Side-chain changes in a minibinder against a RelE/ParE family toxin

The surface covered by this binder belongs to a bacterial RelE/ParE family toxin from a type II toxin-antitoxin system. It runs from the toxin's nonpolar N-terminus, across a helix bearing acidic and hydrophobic side chains, to a largely hydrophobic loop and a neighboring strand. The binder, 67 residues long, meets it with two helices and the loop between them. Every structure and outcome here is predicted, and none comes from measurement.

Target sequence: MPVIPMTVLFFKTDSGSEPVKEWLKEFQPIDKKALGEDIRTVQIGWPLGMPLVRKMDTNLWEIRINISSGIARIFFTVDDNTMLLLHGFVKKSQSTPKPNLALAKQRLKQSRRS

Starting binder sequence: LEGLNLSKKQRRLIRIYKPRIADIRREFLKHGRKAIKDGEMTKKEFQRHFRENMKGLYGKIEKIINQ

The two are predicted to dock like this:
Amino acid sequence: MPVIPMTVLFFKTDSGSEPVKEWLKEFQPIDKKALGEDIRTVQIGWPLGMPLVRKMDTNLWEIRINISSGIARIFFTVDDNTMLLLHGFVKKSQSTPKPNLALAKQRLKQSRRS
Amino acid sequence: LEGLNLSKKQRRLIRIYKPRIADIRREFLKHGRKAIKDGEMTKKEFQRHFRENMKGLYGKIEKIINQ
Repeated sequence: MPVIPMTVLFFKTDSGSEPVKEWLKEFQPIDKKALGEDIRTVQIGWPLGMPLVRKMDTNLWEIRINISSGIARIFFTVDDNTMLLLHGFVKKSQSTPKPNLALAKQRLKQSRRS
Repeated sequence: LEGLNLSKKQRRLIRIYKPRIADIRREFLKHGRKAIKDGEMTKKEFQRHFRENMKGLYGKIEKIINQ
């Protein structure tokens, strides 16, 4: 296990956009701070588990972040000391909707084709 | 940390991790309280998760010291 903090990267689409990065910009300052703090917590403290991080599938994890309007969820993968953020969304329930999980899995597969 | 003969690199790494361990502990406690309140996990389950996560985090400090 490495003793240096991971590098945080954002998933990039074929067109060059970074959906998670743009999604993070949409939040009010107090929520951006909460999101950034928990992302940094995982970046520095990895590996981490429940209740902050849930394993969703092989090489796929989810950060659970309390924000003012609900619970933000960020899917990520870890490879070679890199934390790649795949997809983020906000929900008011405890479960992860299937479309969001499917999108994160799709982006995970895309990231590994290089 | 007191009384240890640490290199410059070791001191830099500990400066990164030590304050973050306290922050991570606080976030875990906050998430644990919410998970228990919401019925997502029992207190006993949270205590087990807490111990496992803290063991890993403090292990990072041990690895830095023993380099």

Each mutant is made from the baseline, meaning the best design so far, and is compared with it. Target residues are always identified as such, and all others belong to the binder.

The first mutant carries His31→Gln in the first helix, where the histidine rests against target Pro51 and Leu52 and hydrogen bonds to the backbone of target Arg64. The change is predicted to be neutral and is not kept. Glutamine retains the nonpolar contacts and bonds to target Asn66 instead, so one polar side chain seems able to stand in for the other.

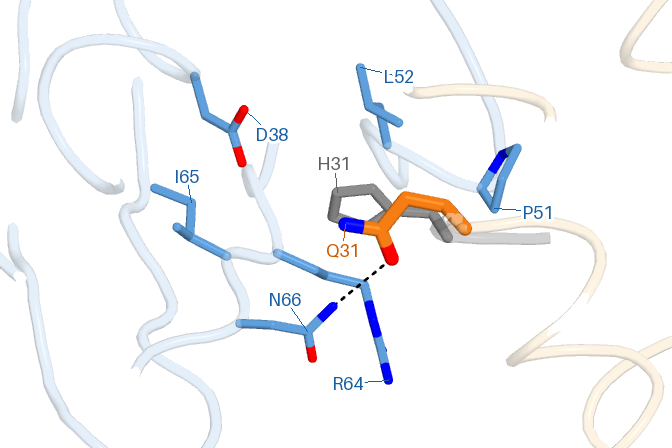
His31→Gln beside target Pro51, Leu52, Arg64 and Asn66, with the old side chain gray, the new one orange and target residues blue. These views use one predicted model apiece and draw its polar contacts as dashes; the text goes by what most predictions agree on, which may be fewer bonds.

Next, Asp23→Phe in the first helix is paired with Lys63→Trp in the second. Asp23 has no lasting contact with the target, while Lys63 lies against target Val3. This mutant is predicted to bind far better and becomes the baseline. Phe23 covers target Thr41 and Ile44, whereas Trp63 finds no consistent partner in this model. Placing a ring over nonpolar surface is a plausible source of the gain, but neither change is tested alone.

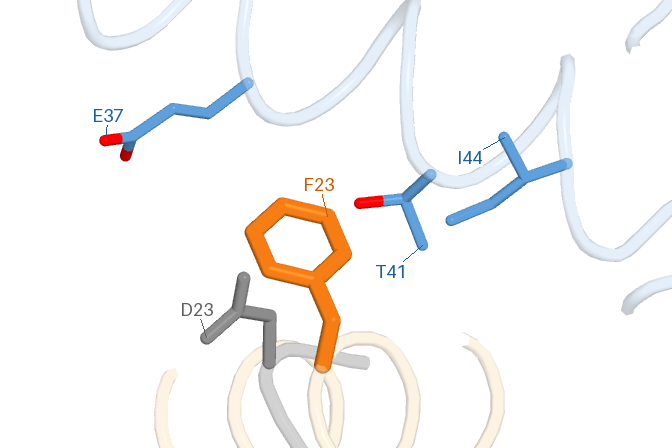
Asp23→Phe with target Glu37, Thr41 and Ile44.

Ile24→Met alters a first-helix residue touching target Thr41 and Ile44, and Gly39→Tyr alters a loop residue that does not engage the target. The pair ranks far lower and is dropped. Met24 keeps only target Thr41, and Tyr39 gains nothing. Methionine may fit less snugly than branched isoleucine, or the loop may need glycine's flexibility.

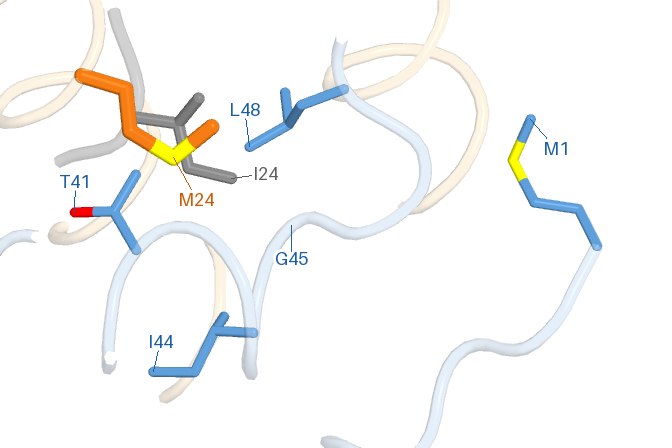
Ile24→Met with target Thr41, Ile44 and Leu48.

Glu40→Thr replaces a loop residue that forms a salt bridge with target Arg64, and comes with Gly56→Pro at a second-helix position making no regular contact. The prediction is about level, so the baseline stays. Neither new residue engages the target, suggesting that the salt bridge is dispensable. Proline often disrupts helices, and the contacts do not explain its tolerance here.

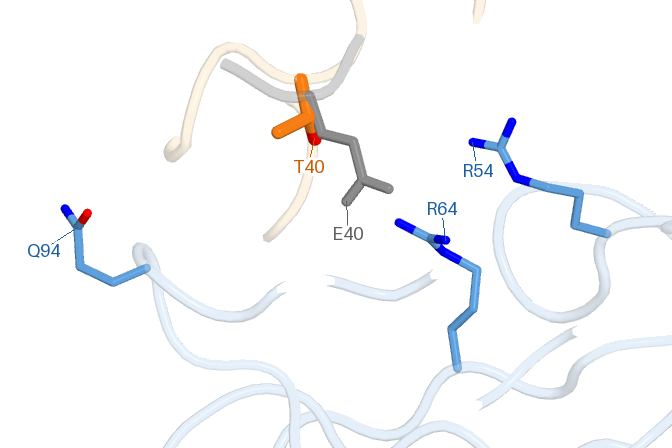
Glu40→Thr with target Arg54, Arg64 and Gln94.

Arg20→Asn shortens a first-helix side chain that bonds to the backbone of target Pro2 and Val3 and lies along target Pro5 and Ile44. It is predicted to destabilize the complex greatly. Asn20 still touches target Ile44 and bonds to target Arg40, but lets go of the N-terminal segment, where Tyr17 and Ile21 also lose contacts. Arginine's reach probably helps hold that segment in place.

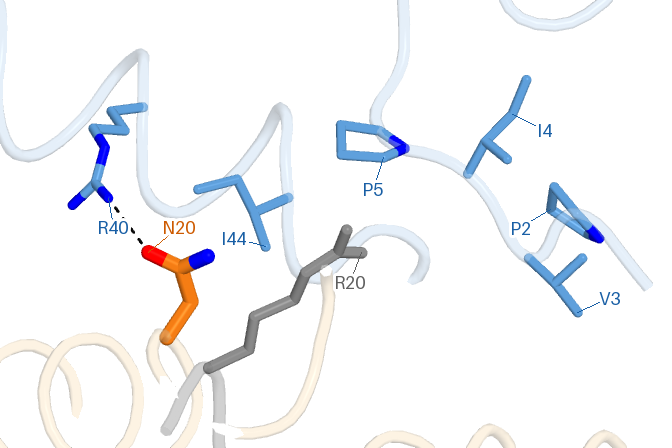
Arg20→Asn with target Pro2, Val3, Pro5, Arg40 and Ile44.

Phe28→Leu removes a first-helix ring nestled among Leu48, Pro51 and Leu52 of the target's hydrophobic loop. The mutant ranks about the same and is set aside. Leucine only grazes those residues, but Met41 now meets target Met50 and Asn53 meets target Leu48, which may compensate.

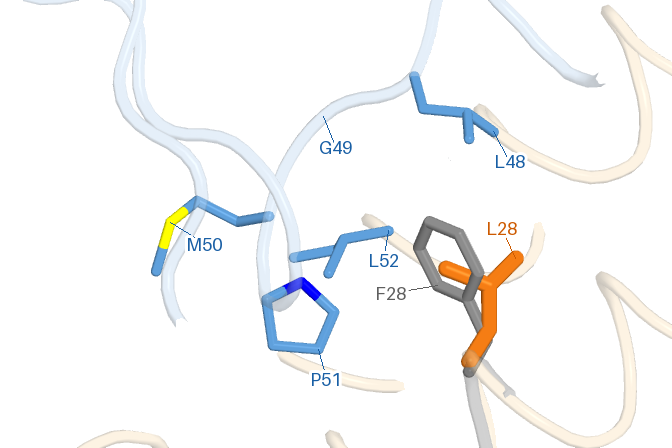
Phe28→Leu with target Leu48, Pro51 and Leu52.

Arg20→Asn and His31→Gln are then combined. In this baseline Arg20 holds the target's N-terminal backbone, while His31 touches target Leu52 and bonds to target Asp38 and the backbone of target Arg64. The combination comes out far behind in the prediction. Asn20 again turns to target Arg40, and Gln31 touches target Pro51 while keeping the backbone bond. The earlier single changes point to the loss of arginine as the likely cause.

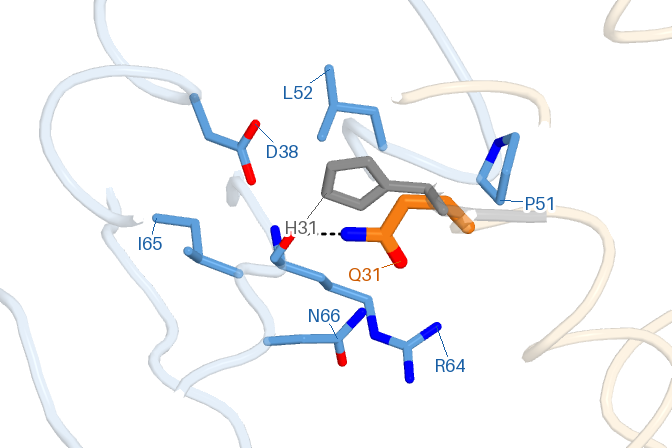
His31→Gln with target Asp38, Pro51, Leu52 and Arg64.

Another mutant joins Ile16→Val, at a first-helix position without a regular target partner, to His31→Glu, which replaces the histidine bonded to target Asp38. Predicted binding is much worse. Val16 stays out of contact, Glu31 touches target Pro51 and Leu52 without hydrogen bonding, and the binder shifts on the target. Since glutamine is tolerated, a negative charge near target Asp38 is a reasonable suspect, although Val16 may contribute.

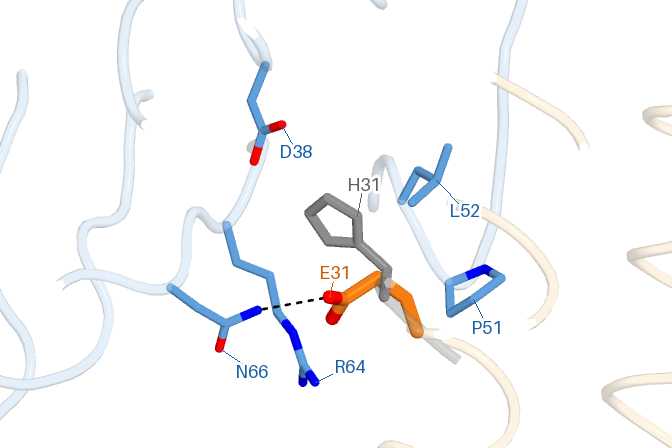
His31→Glu with target Asp38, Pro51 and Leu52.

Phe28→Tyr adds a hydroxyl to the ring that sits against target Leu48, Pro51 and Leu52. The change is predicted to be strongly deleterious. Tyr28 bonds to the backbone of target Gly49 and Met50 but leaves target Leu48. Burying a hydroxyl means stripping away its water and finding room for it, and the new bonds may not repay that cost.

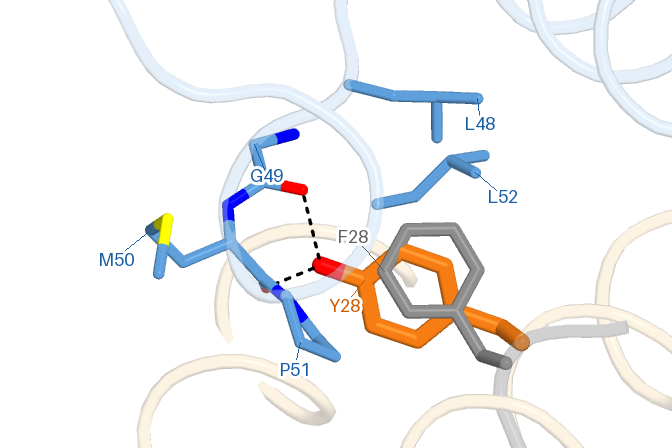
Phe28→Tyr with the target loop from Leu48 to Leu52.

Tyr17→Gln changes a first-helix residue that lies across target Met1, Pro2 and Val3 and bonds to the backbone there. The mutant ranks higher and becomes the baseline. Gln17 confines itself to target Val3, keeping a backbone bond, while Met41 gains target Met50 and Leu57 gains target Gly45 and Leu48. The slimmer side chain may let the rest of the binder settle closer.

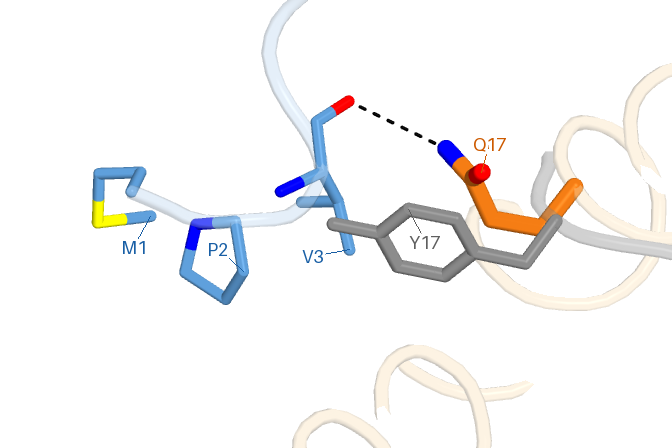
Tyr17→Gln with target Met1, Pro2 and Val3.

Leu13→Trp and Phe28→Trp enlarge two first-helix residues, one just brushing target Val3 and the other seated against target Leu48, Pro51 and Leu52. Together they are predicted to bind far worse. Trp13 spreads over the target's N-terminus, but Trp28 touches only target Met50 and Pro51, and Phe46 and Leu57 lose their contacts nearby. As with tyrosine, excess bulk at position 28 is a likely explanation, though it is not isolated here.

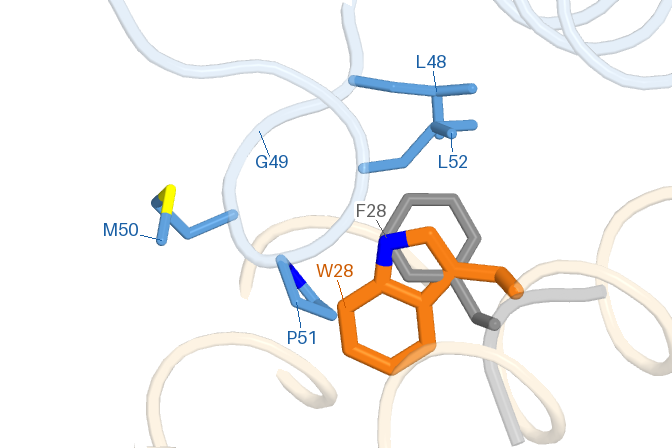
Phe28→Trp with target Leu48, Met50, Pro51 and Leu52.

Glu40→Asp shortens the acid paired with target Arg64. The predicted effect is neutral, and glutamate stays. Aspartate hardly reaches the arginine, which again suggests that this salt bridge contributes little.

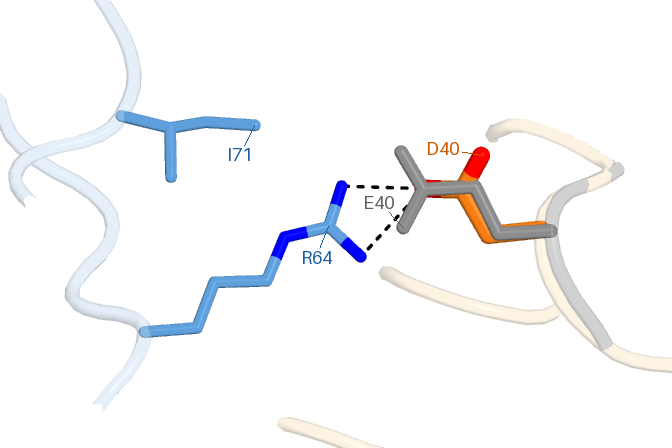
Glu40→Asp with target Arg64 and Ile71.

Lys34→Arg exchanges basic residues where the first helix leans on target Asn66. The ranking hardly moves, so lysine remains. Arginine makes the same contact, and its larger charged group apparently finds nothing more to do.

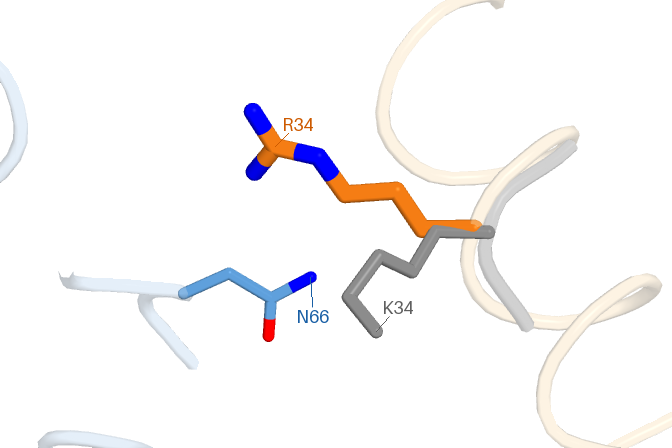
Lys34→Arg with target Asn66.

In the second helix, His49→Phe accompanies the reversion Trp63→Lys. His49 touches target Met50, and in the current baseline Trp63 covers target Met1, Pro2 and Val3. The mutant falls far behind in the prediction. Phe49 keeps the methionine contact, but Lys63 only skims target Met1, and Gln17 loses its hold on target Val3. This suggests that tryptophan helps secure the target's N-terminus, though a cost from Phe49 cannot be excluded.

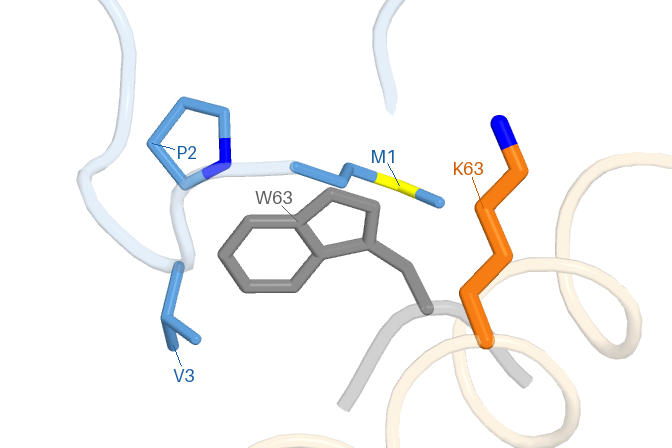
Trp63→Lys with target Met1, Pro2 and Val3.

Glu27→Ile is tried together with Phe28→Leu. Glu27, in the first helix, sits near the similarly charged target Glu37 and Asp38, while Phe28 rests on the target's hydrophobic loop. The pair is predicted to stabilize the complex, and both changes enter the baseline. Ile27 lies against target Glu37 and Thr41, and Leu28 again makes only light contact. Because Leu28 alone is neutral on an earlier baseline, the gain probably comes from trading charge repulsion for packing at position 27.

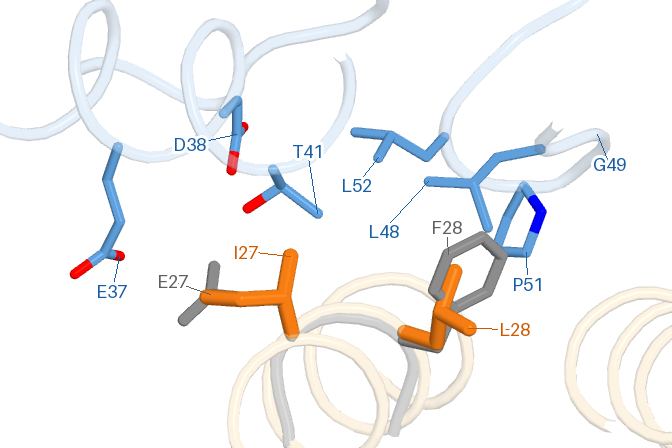
Glu27→Ile and Phe28→Leu with target Glu37, Asp38, Thr41, Leu48, Pro51 and Leu52.

Ile24→Tyr comes with His31→Lys. Ile24 contacts target Thr41, Ile44 and Leu48, and His31 bonds to target Asp38 beside target Pro51 and Leu52. This mutant ranks lower. Tyr24 bonds to the backbone of target Thr41 and Gly45, and Lys31 forms a salt bridge with target Asp38, yet Gln17 and Arg20 lose their bonds to target Val3. The local gains may come at the expense of the fit at the target's N-terminus, and either change could be responsible.

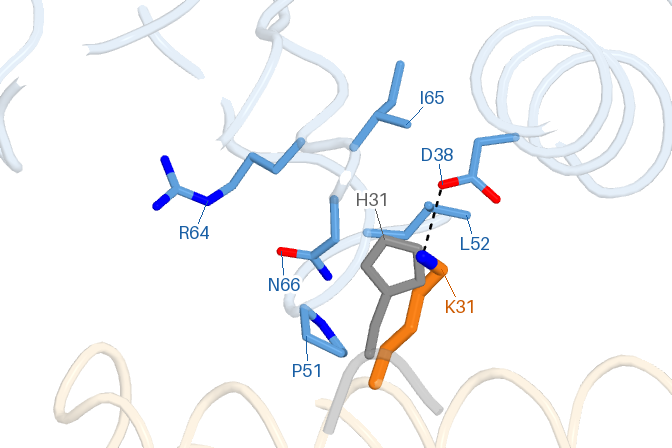
His31→Lys with target Asp38, Pro51 and Leu52.

Asn53→Tyr replaces a second-helix residue that touches target Leu48 and bonds to the backbone of target Gly49 and Met50. The prediction is for much worse binding. Tyr53 keeps target Leu48 but bonds to the backbone of target Gly45 instead. The short amide seems to match the loop's backbone in a way that a long aromatic side chain cannot.

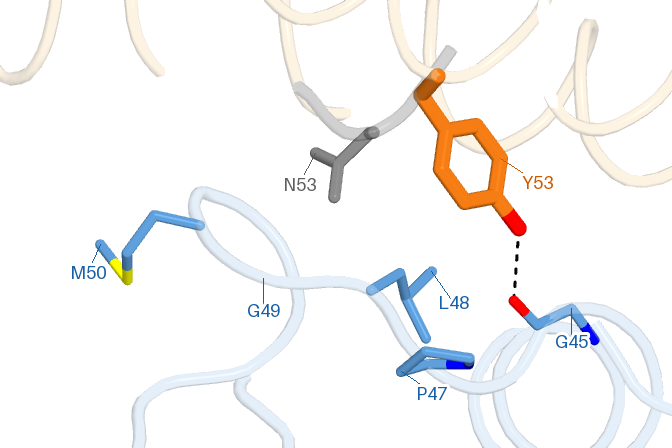
Asn53→Tyr with target Gly45, Leu48, Gly49 and Met50.

The best design overall carries Tyr17→Gln, Asp23→Phe, Glu27→Ile, Phe28→Leu and Lys63→Trp. It is predicted to bind far better than the start, and its interface is modelled with confidence.

Final binder sequence: LEGLNLSKKQRRLIRIQKPRIAFIRRILLKHGRKAIKDGEMTKKEFQRHFRENMKGLYGKIEWIINQ

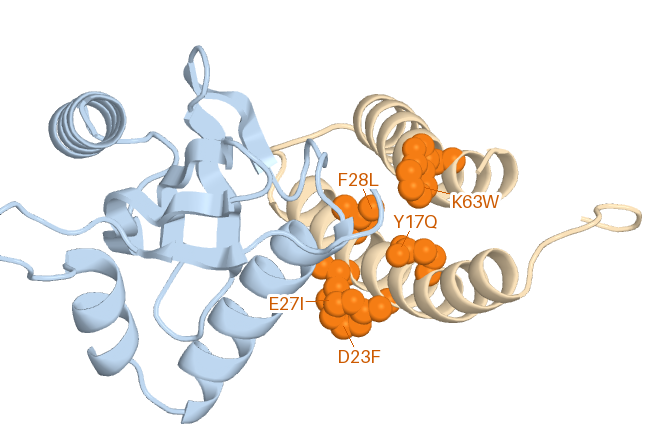
The final complex, with the target pale blue, the binder pale orange and the side chains that differ from the start as orange spheres.

The predictions favor a binder that holds three parts of this target at once. At the target's N-terminus, they favor backbone hydrogen bonds from a long Arg20 and from glutamine rather than tyrosine at position 17, with Trp63 alongside. Over the target helix, they favor nonpolar Phe23, Ile24 and Ile27, although the evidence for these and for Trp63 comes from paired changes. At the target's hydrophobic loop, they favor the small amide of Asn53, leucine or phenylalanine at position 28, and a neutral hydrogen-bonding residue such as histidine or glutamine at position 31.

Positions 34 and 40 appear tolerant of the changes tried. The predictions argue against acidic side chains facing target Glu37 and Asp38, shortening Arg20 to asparagine, tyrosine at positions 28 and 53, and probably added bulk at positions 24 and 28. A new hydrogen bond or salt bridge is no assurance of better predicted binding, so each should be weighed against what the rest of the interface gives up.